Refining a minibinder against a bacterial BFN domain-containing protein

The target was a bacterial BFN domain-containing protein, or possibly one domain of it: MREMTIESVRLSLTNYQRVVILREKGTDRYLPIWIGPAEADAIAVRLQDVAVARPLTHDLLRNILDELGARVVYIVVNDLANDTFYARIVLEFNGRTLEIDSRPSDAIALAVRAEVPIFAEESVLDQAGVTLDEEPETEPAQAASEPVTPERTKPVDPQELEKLGAFKEFIEGLDLDDFDERRKS

The starting minibinder was: SERMKRRILRLLKKIRIQLEAFYEEMYEDYEYWRKKYRKDQRLDDAIGKHPEWQDLYGSAGENYKQYIYYRDNKDVALYTLNLIEKLEREVRNL

Modelled complex:
């Protein structure tokens, strides 16, 4: 199995679908997993480290496991069948290893709270993984030759200058002191 | 006069040198963020066409904001450099 990190949690504004995108560590291979709204929020809230007024369901799950003395060791997205992803939550309890069947969304929400590794089986990555090819270097040359779009033809206005924070600071800090008229010695 | 011409050219050169350094800094940051933004675009394309995505978690929206910020700063710096160079030419021809 391959260790994964959470690259992003995304929302489609058109059809309300949500996707958690996992990335295989050390590679550009990604695993997109479609998930429900509540589960997406549970993952995103924890990853953003946002304080919430009351515990979410996955916080409650974490607290129950803690009170029982069950330690989450890791989770794994272990199977893909009929367009459905499956996961296992691996626990340690009384010196025994327990594996709990779970939706990937719930397993991931728990893993981020328990701060444990997320894995995916190679068979899942082979079936549903997406690898990004490295982009050709020609893009830097094209960026340097930036489109025939005319260069800027008018001065910066005050509203635009505020959006150009670095350029504003540069202009305000411009060193012209040596230009003061001095008598030559 | 030749004295005034030399003083103006010295001022323009001092501005140009500082502006060139600023442009180089902005261009380096622009290239860094452009690469990150283009990787986000390739990932969006590879996971399927969804008309509009918003990050609930992740850096794609931030990468785009940084790319635009440094792009705009470098473009304004380049525009200003071109003006300085034009002024230098005009003054030399007086």
């Amino acid at each position: 199995m391959r260790e994964m990190t959470i690259e992003s949690v995304r929302l489609s504004l058109t059809n309300y679908q949500r996707v958690v995108i996992l990335r295989e560590k050390g590679t550009d291979r990604y695993l997109p997993i479609w998930i429900g709204p509540a589960e997406a929020d549970a993952i995103a809230v924890r990853l953003q480290d946002v304080a919430v007024a009351r515990p979410l369901t996955h916080d409650l799950l974490r607290n129950i496991l803690d009170e029982l003395g069950a330690r989450v060791v890791y989770i794994v997205v272990n199977d893909l069948a009929n367009d459905t992803f499956y996961a296992r939550i691996v626990l340690e309890f009384n010196g025994r290893t327990l594996e709990i069947d779970s939706r990937p969304s719930d397993a991931i929400a728990l893993a981020v709270r328990a701060e444990v590794p997320i894995f995916a089986e190679e068979s899942v990555l082979d079936q549903a993984g997406v690898t990004l090819d490295e982009e050709p270097e020609t893009e830097p040359a094209q960026a340097a030759s930036e489109p025939v779009t005319p260069e800027r033809t008018k001065p910066v206005d005050p509203q635009e200058l505020e959006k150009l924070g670095a350029f504003k600071e540069f202009i305000e800090g411009l060193d012209l002191d040596d230009f003061d008229e001095r008598r030559k010695s | 006069s030749e004295r005034m011409k030399r003083r103006i050219l010295r001022l323009l050169k001092k501005i140009r040198i500082q502006l060139e350094a600023f442009y180089e800094e902005m261009y380096e940051d622009y290239e860094y963020w452009r690469k990150k933004y283009r990787k986000d675009q390739r990932l969006d394309d590879a996971i399927g066409k969804h008309p509009e995505w918003q990050d609930l978690y992740g850096s794609a929206g931030e990468n785009y904001k940084q790319y635009i910020y440094y792009r705009d700063n470098k473009d304004v710096a380049l525009y200003t450099l071109n003006l300085i160079e034009k002024l230098e030419r005009e003054v030399r021809n007086l």

All structures and effects on binding described here were computed, and none has been tested by experiment.

The first step made the swap Tyr57His in the binder, and recognition of the target was predicted to deteriorate. Tyr57, on the binder's strand, formed a backbone hydrogen bond with target Val9 and lay against target Ile6, Ser8, Val9, Ala44 and Leu47. Histidine kept the backbone bond but lost Ile6 and Ser8, suggesting that a smaller, more polar ring filled this largely nonpolar site less well. The starting design remained the baseline, the best design so far.

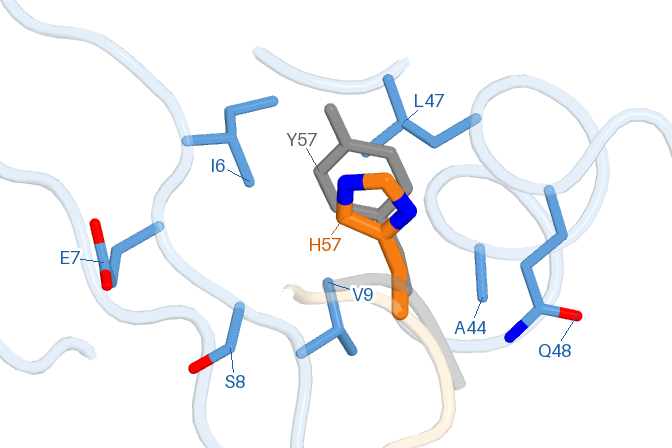
Tyr57His, with the old side chain in gray, the new one in orange, and target residues including Ile6, Val9, Ala44 and Leu47 in blue. Here and below, any dashes link polar atoms that lie close in one sampled model; some don't hold up in repeat predictions, and the text doesn't count them.

Under Phe22Val/Lys39Asn, modeled binding was impaired. Both positions lay in the binder's first helix. Phe22 had spanned target Ala166, Phe167 and Phe170, whereas the short valine reached only Phe170. Asn39 gave up the salt bridge from Lys39 to target Asp28, although it also removed a positive charge near target Arg23. Either the lost packing or the lost ion pair could have been responsible, and neither swap was kept.

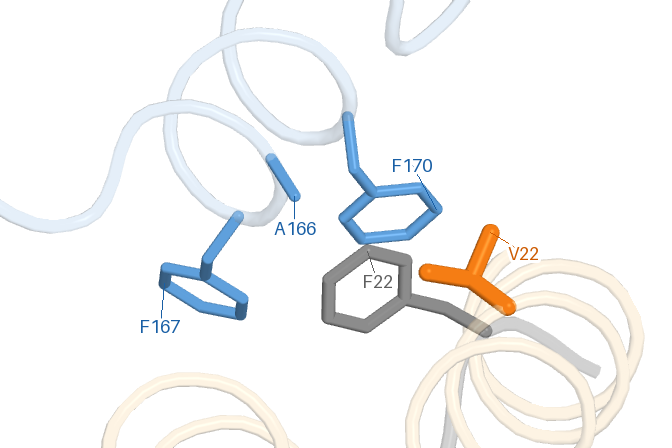
Phe22Val beside target Ala166, Phe167 and Phe170.

The Arg7Tyr/Ala46Ile substitution greatly reduced predicted affinity. In the baseline's first helix, Arg7 only grazed target Phe179, and Ala46 only grazed target Val130 and Leu132. The variant could not be placed reliably on the target, so there were no new contacts to explain the loss. The pair was discarded.

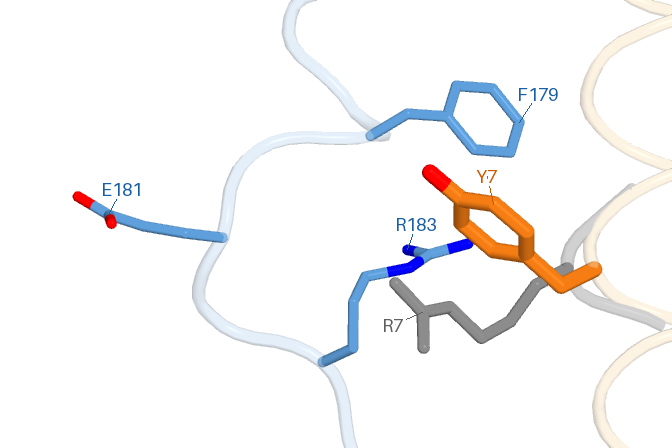
Arg7Tyr with target Phe179, Glu181 and Arg183.

For computed binding, Asp44Asn/Lys86Arg was beneficial. Asp44, in the binder's first helix, had formed a salt bridge with target Arg10, and the neutral asparagine made a hydrogen bond to the same partner. Nearby, binder Ile47 gained contact with target Ile21. Position 86, in the second helix, had no lasting contact with the target in either form. The added nonpolar packing may have helped, but the contributions of the two swaps could not be separated. Both entered the baseline.

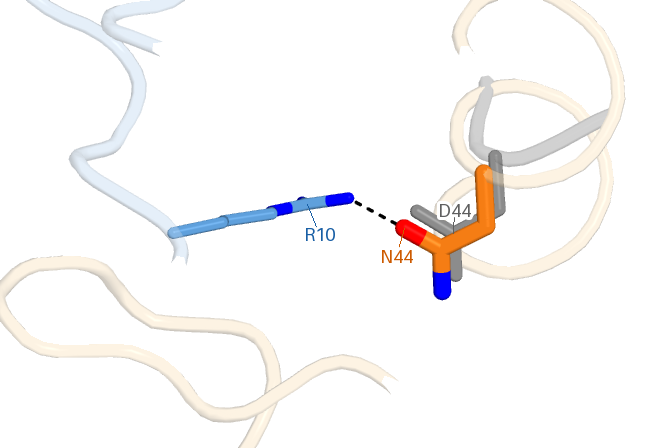
Asp44Asn beside target Arg10.

According to the structural model, Arg7Ala/Leu43Ile decreased binding. Neither arginine nor alanine at binder position 7 engaged the target consistently. Leu43, further along the first helix, rested on a hydrophobic patch of target Ile21, Tyr30 and Leu132. Isoleucine retained all of these and added target Glu7, so lost contacts did not explain the result. Its branch close to the backbone may have suited the helix less well, although this step did not isolate that effect. The baseline stood.

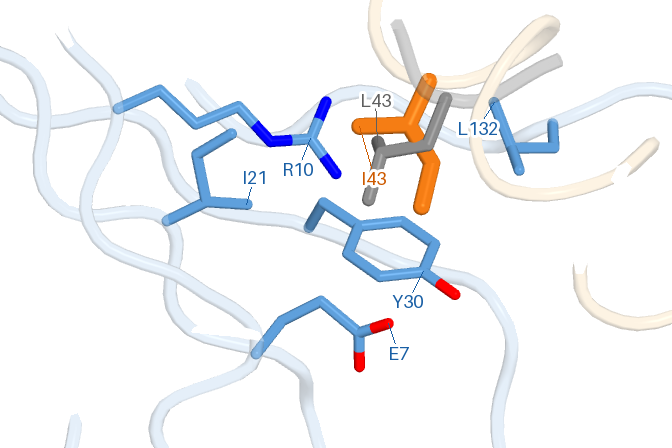
Leu43Ile among target Glu7, Arg10, Ile21, Tyr30 and Leu132.

The Lys39Pro variant was expected to bind less tightly than the baseline. Lys39 had paired with target Asp28 and leaned on target Leu132, while proline lost the salt bridge and merely brushed Leu132. Binder Ile47 also lost target Ile21, and gains elsewhere, including a salt bridge from binder Asp40 to target Arg10, apparently did not compensate. Proline lacks the amide hydrogen that a helix uses for bonding, so backbone strain may have added to the cost. The swap was dropped.

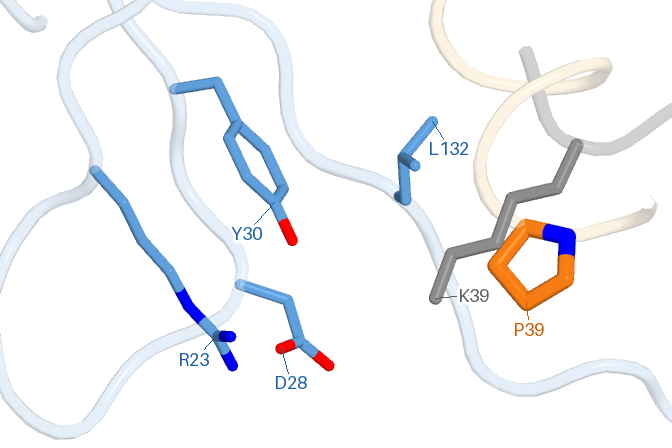
Lys39Pro with target Arg23, Asp28, Tyr30 and Leu132.

With Glu52Pro, recognition of the target was predicted to continue essentially unaltered. Glu52, in the loop leading into the binder's strand, touched target Leu13 and shared a backbone hydrogen bond with it. Proline preserved both interactions, which suggested that the negative charge was dispensable here. With no clear gain, the baseline kept glutamate.

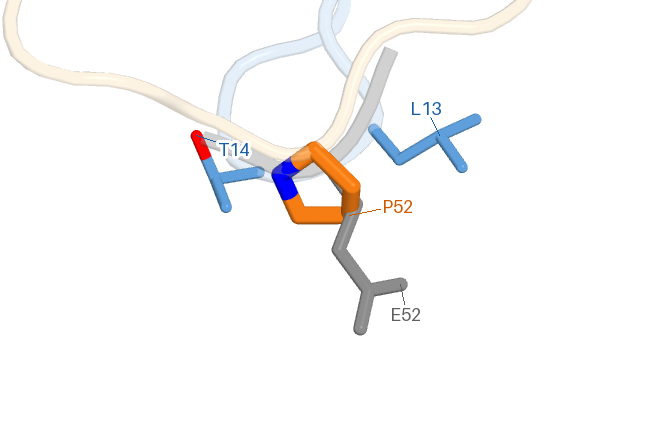
Glu52Pro beside target Leu13 and Thr14.

Modeled binding under Lys49Pro was improved. Neither residue at this position in the binder's loop made lasting contact with the target, so the contacts offered no explanation. One possibility was that proline, whose ring restricts backbone rotation, held the loop nearer its bound shape and lowered the cost of ordering it. Pro49 was carried forward with Asn44 and Arg86.

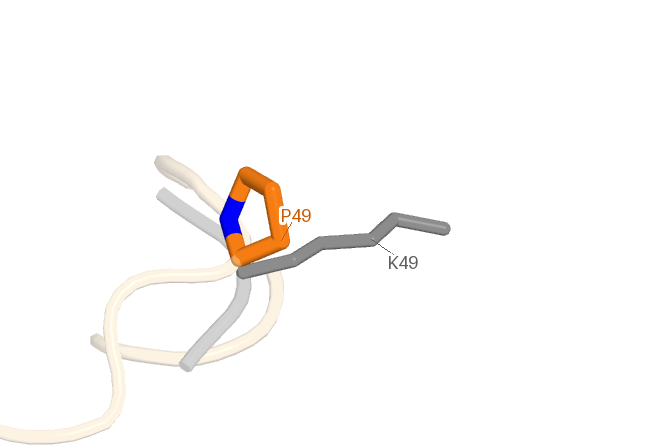
Lys49Pro, with no target residue near enough to be drawn.

The Phe22Leu/Pro51Asn substitution reduced computed affinity. Leu22 still reached target Phe167 and Phe170 but lost Ala166, and along the same helix binder Lys14, Ile15 and Gln18 lost packing against target Asp175, Leu176 and Leu174, respectively. In the binder's loop, Asn51 gained a hydrogen bond to target Ser12. As with valine earlier, the result was consistent with a need for the broad aromatic ring at position 22, although each replacement had come with a second swap. Neither change was kept.

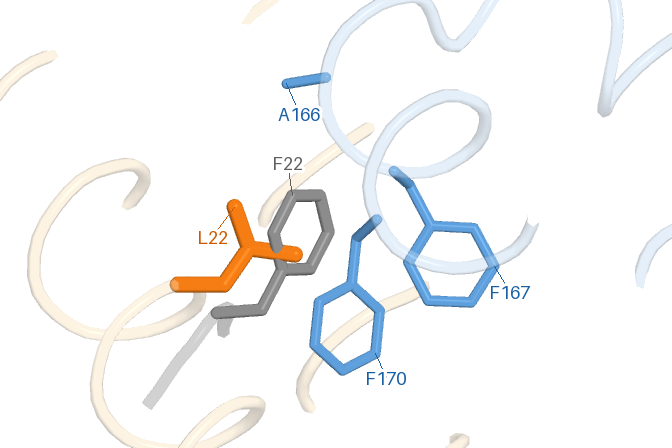
Phe22Leu beside target Ala166, Phe167 and Phe170.

For predicted binding, Tyr32Glu/Glu85Lys was of little consequence. These positions, in the binder's first and second helices, had no persistent target partner before or after. A salt bridge appeared between binder Arg42 and target Glu135 without evident benefit, and the baseline was unchanged.

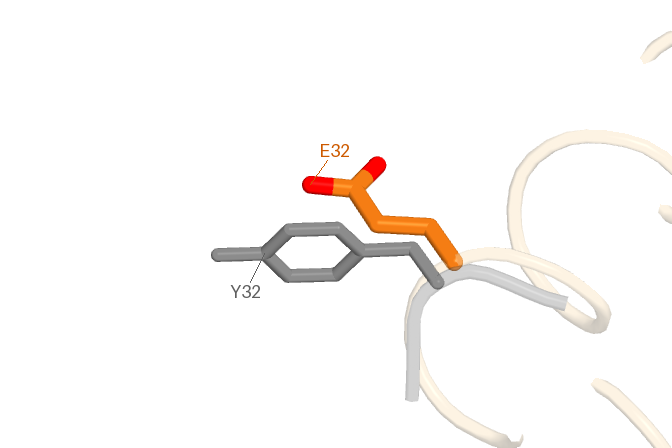
Tyr32Glu, with no target residue within drawing distance.

According to the structural model, Glu52Ile decreased binding. Isoleucine kept the backbone hydrogen bond and the packing with target Leu13, so the contacts left the loss unexplained. Removal of the charge was an unlikely sole cause, because proline had been tolerated here. The branched side chain may instead have favored a different shape in the binder's loop. Glu52 stayed.

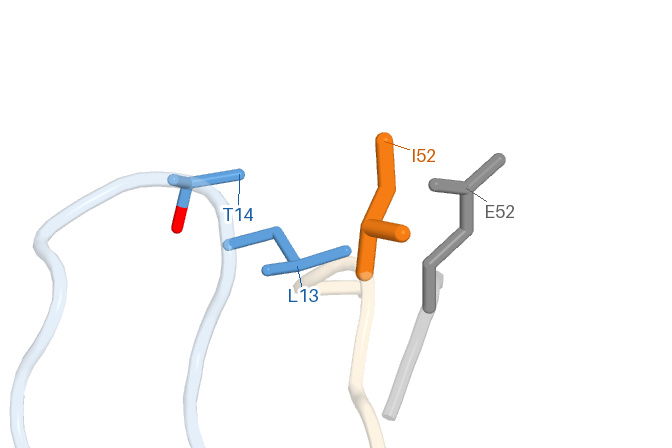
Glu52Ile beside target Leu13 and Thr14.

The variant with Tyr32Glu alone was expected to bind about as well as the baseline. Again neither side chain engaged the target, which probably explained why an aromatic ring could be exchanged for an acid with so little effect. The swap was not adopted.

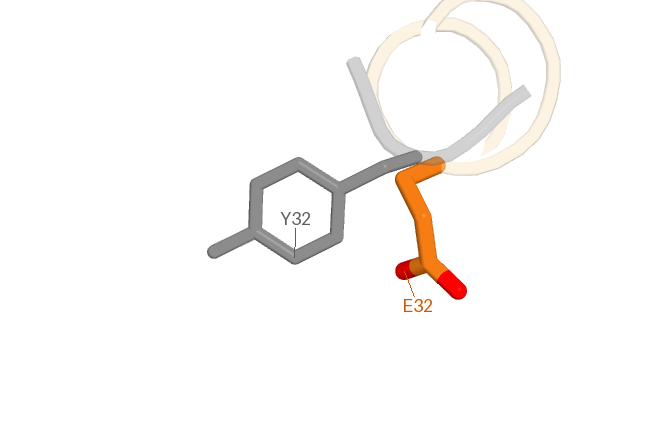
Tyr32Glu as a single swap, with no target residue close enough to show.

With Leu43Pro/Trp53Pro, recognition of the target was predicted to deteriorate sharply. Trp53, on the binder's strand, had covered target Arg10, Leu11, Ser12, Val19 and Trp34, and proline held none of them. Pro43 left the patch of target Ile21, Tyr30 and Leu132 and touched target Gly36 instead. The binder shifted on the target, breaking the links from its Lys39, Arg42 and Asn44 to target Asp28, Asp133 and Arg10. Removing two large hydrophobic side chains while placing prolines in a helix and a strand probably undermined both packing and backbone geometry. The pair was rejected.

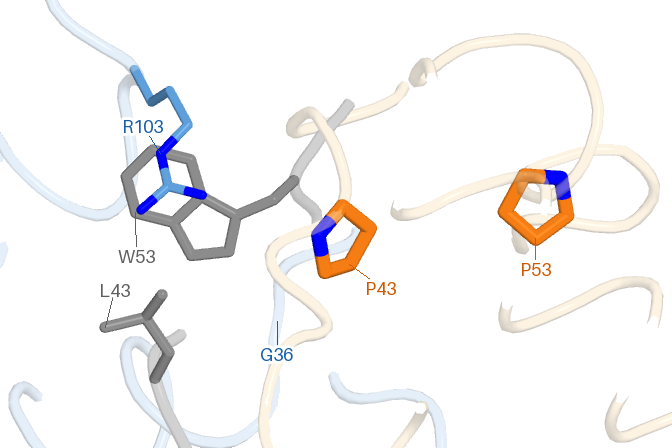
Leu43Pro/Trp53Pro, with the old binder laid onto the new pose, near target Gly36 and Arg103.

Under Pro51Asp/Val76Leu, modeled binding was roughly preserved. Binder Pro51 had only skimmed target Thr14, whereas aspartate formed hydrogen bonds to target Ser12 and Thr14. In the second helix, Leu76 met the same target residues as valine had: Arg152, Val156, Leu164 and Phe167. The new hydrogen bonds may only have repaid the cost of drawing a charged group away from water, or the two swaps may have offset each other. Neither was carried forward.

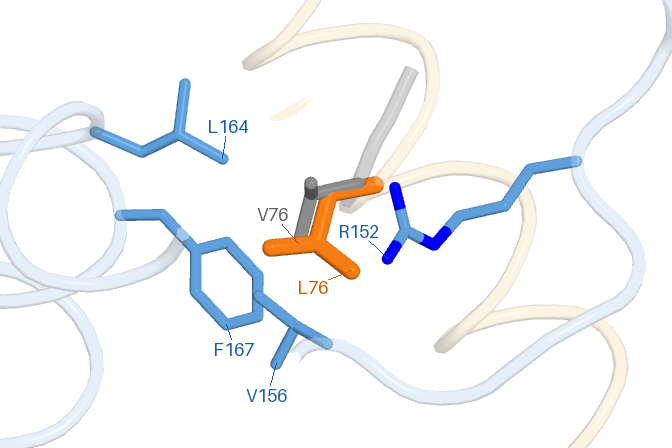
Val76Leu among target Arg152, Val156, Leu164 and Phe167.

The Lys39Gln/Asp72Glu substitution lowered predicted affinity. Gln39 made a hydrogen bond to target Tyr30 in place of lysine's contacts with target Asp28 and Leu132. Binder position 72 remained at the fringe of the interface, but further along the second helix Val76 lost target Arg152 and Val156, and Tyr79 lost Arg152. Either region could have contributed. Still, asparagine, proline and glutamine at position 39 had each lost the Asp28 salt bridge in a poorer design, which pointed to a role for that ion pair. The baseline was retained.

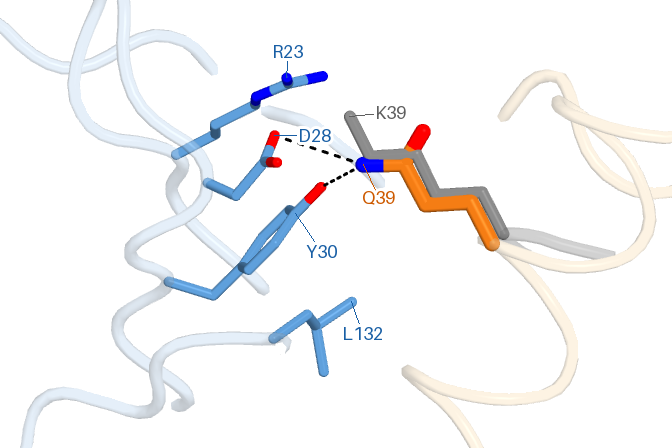
Lys39Gln with target Arg23, Asp28, Tyr30 and Leu132.

For computed binding, Arg38Glu made little difference. In this baseline, Arg38 of the first helix had only glancing contact with target Glu135 and Glu146, and glutamate had no steady partner. The position was probably too loosely engaged for a charge reversal to matter, even near acidic residues. Arginine stayed in place.

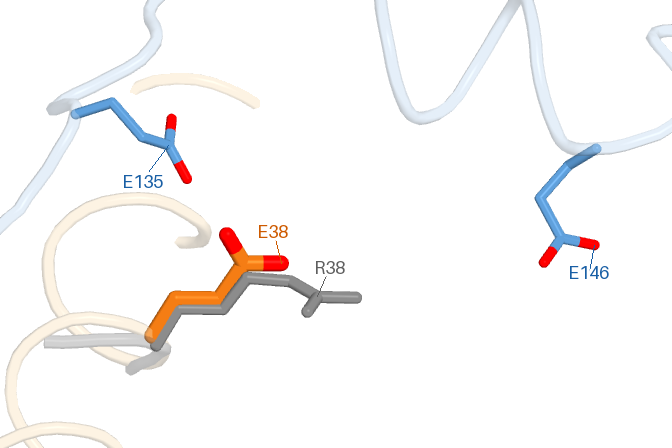
Arg38Glu with target Glu135 and Glu146.

According to the structural model, His50Asp/Asp55Ser greatly decreased binding. In the binder's loop, His50 had rested against target Ser12 and formed a hydrogen bond with it. Aspartate lost that packing but bonded to both target Ser12 and Thr14. On the strand, Ser55 gave up the salt bridge from Asp55 to target Arg10, and binder Tyr57 lost contact with target Ser8. The missing ion pair was a plausible cause, although a cost from the new charge at position 50 could not be excluded. Both swaps were discarded.

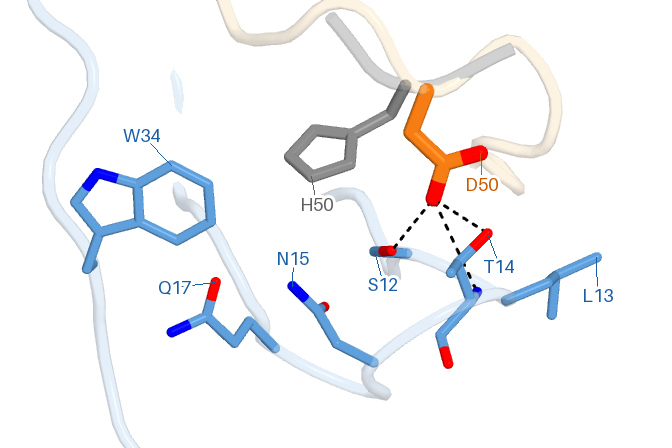
His50Asp with nearby target residues, including Ser12, Thr14 and Trp34.

The Gly48Ala/Asp55Glu variant was expected to bind more tightly than the baseline. On the binder's strand, the longer Glu55 kept the salt bridge to target Arg10 and added a hydrogen bond to target Ser8. In the loop, Ala48 lightly touched target Trp34, where glycine had made no lasting contact. Binder Tyr57 gained a backbone hydrogen bond to target Ser8, and binder Arg42 a salt bridge to target Glu135, while binder Trp53 lost target Leu11, Ser12 and Val19. The acid's longer reach, a less flexible loop, or both may have supplied the gain. The pair was kept.

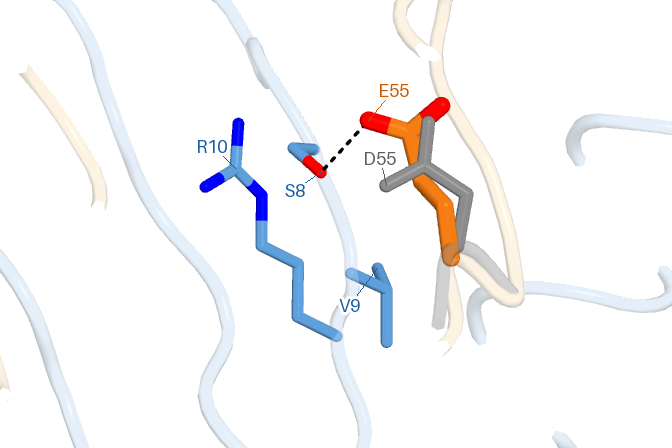
Asp55Glu beside target Ser8, Val9 and Arg10.

The best design overall carried Asp44Asn/Gly48Ala/Lys49Pro/Asp55Glu/Lys86Arg and was predicted to bind far better than the start, with a confidently modeled interface. Its sequence was: SERMKRRILRLLKKIRIQLEAFYEEMYEDYEYWRKKYRKDQRLNDAIAPHPEWQELYGSAGENYKQYIYYRDNKDVALYTLNLIERLEREVRNL

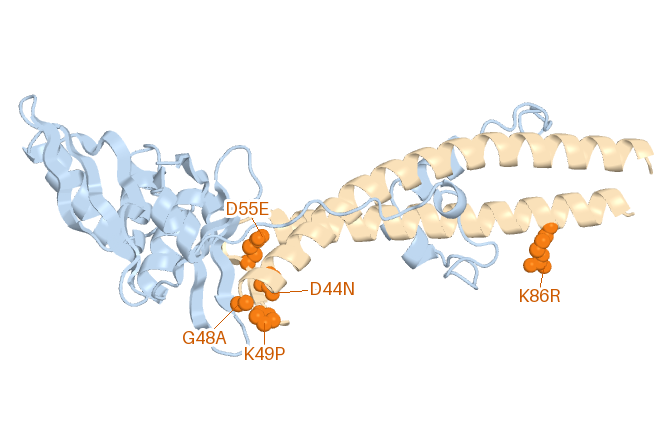
The final complex, with the target in pale blue, the binder in pale orange, and side chains that differ from the start as orange spheres.

The predictions favored a binder whose Glu52, Gln54, Leu56 and Tyr57 paired through their backbones with target Leu13, Leu11 and Val9, supported by hydrophobic anchors. Tyrosine was preferred to histidine at binder position 57. Paired swaps also suggested keeping the binder's aromatic Phe22 against target Ala166, Phe167 and Phe170, and its Leu43 against target Ile21, Tyr30 and Leu132. Binder Leu11, Ile15 and Leu19 supplied further nonpolar packing but were never varied, and position 76 appeared to accept valine or leucine.

Among polar residues, the models favored lysine at binder position 39 for target Asp28 and an acid at position 55 for target Arg10. The binder's loop benefited from Pro49, while Ala48 with Glu55, and Asn44 with Arg86, were favored as pairs. The predictions argued against smaller side chains at positions 22 and 57, neutral ones at 39 and 55, isoleucine at 52, the Arg7Tyr/Ala46Ile pair, and proline within the contacting helix or strand. Designs with extra hydrogen bonds to target Ser12 and Thr14 showed no predicted advantage; those that advanced kept the anchors and the salt bridges from positions 39 and 55.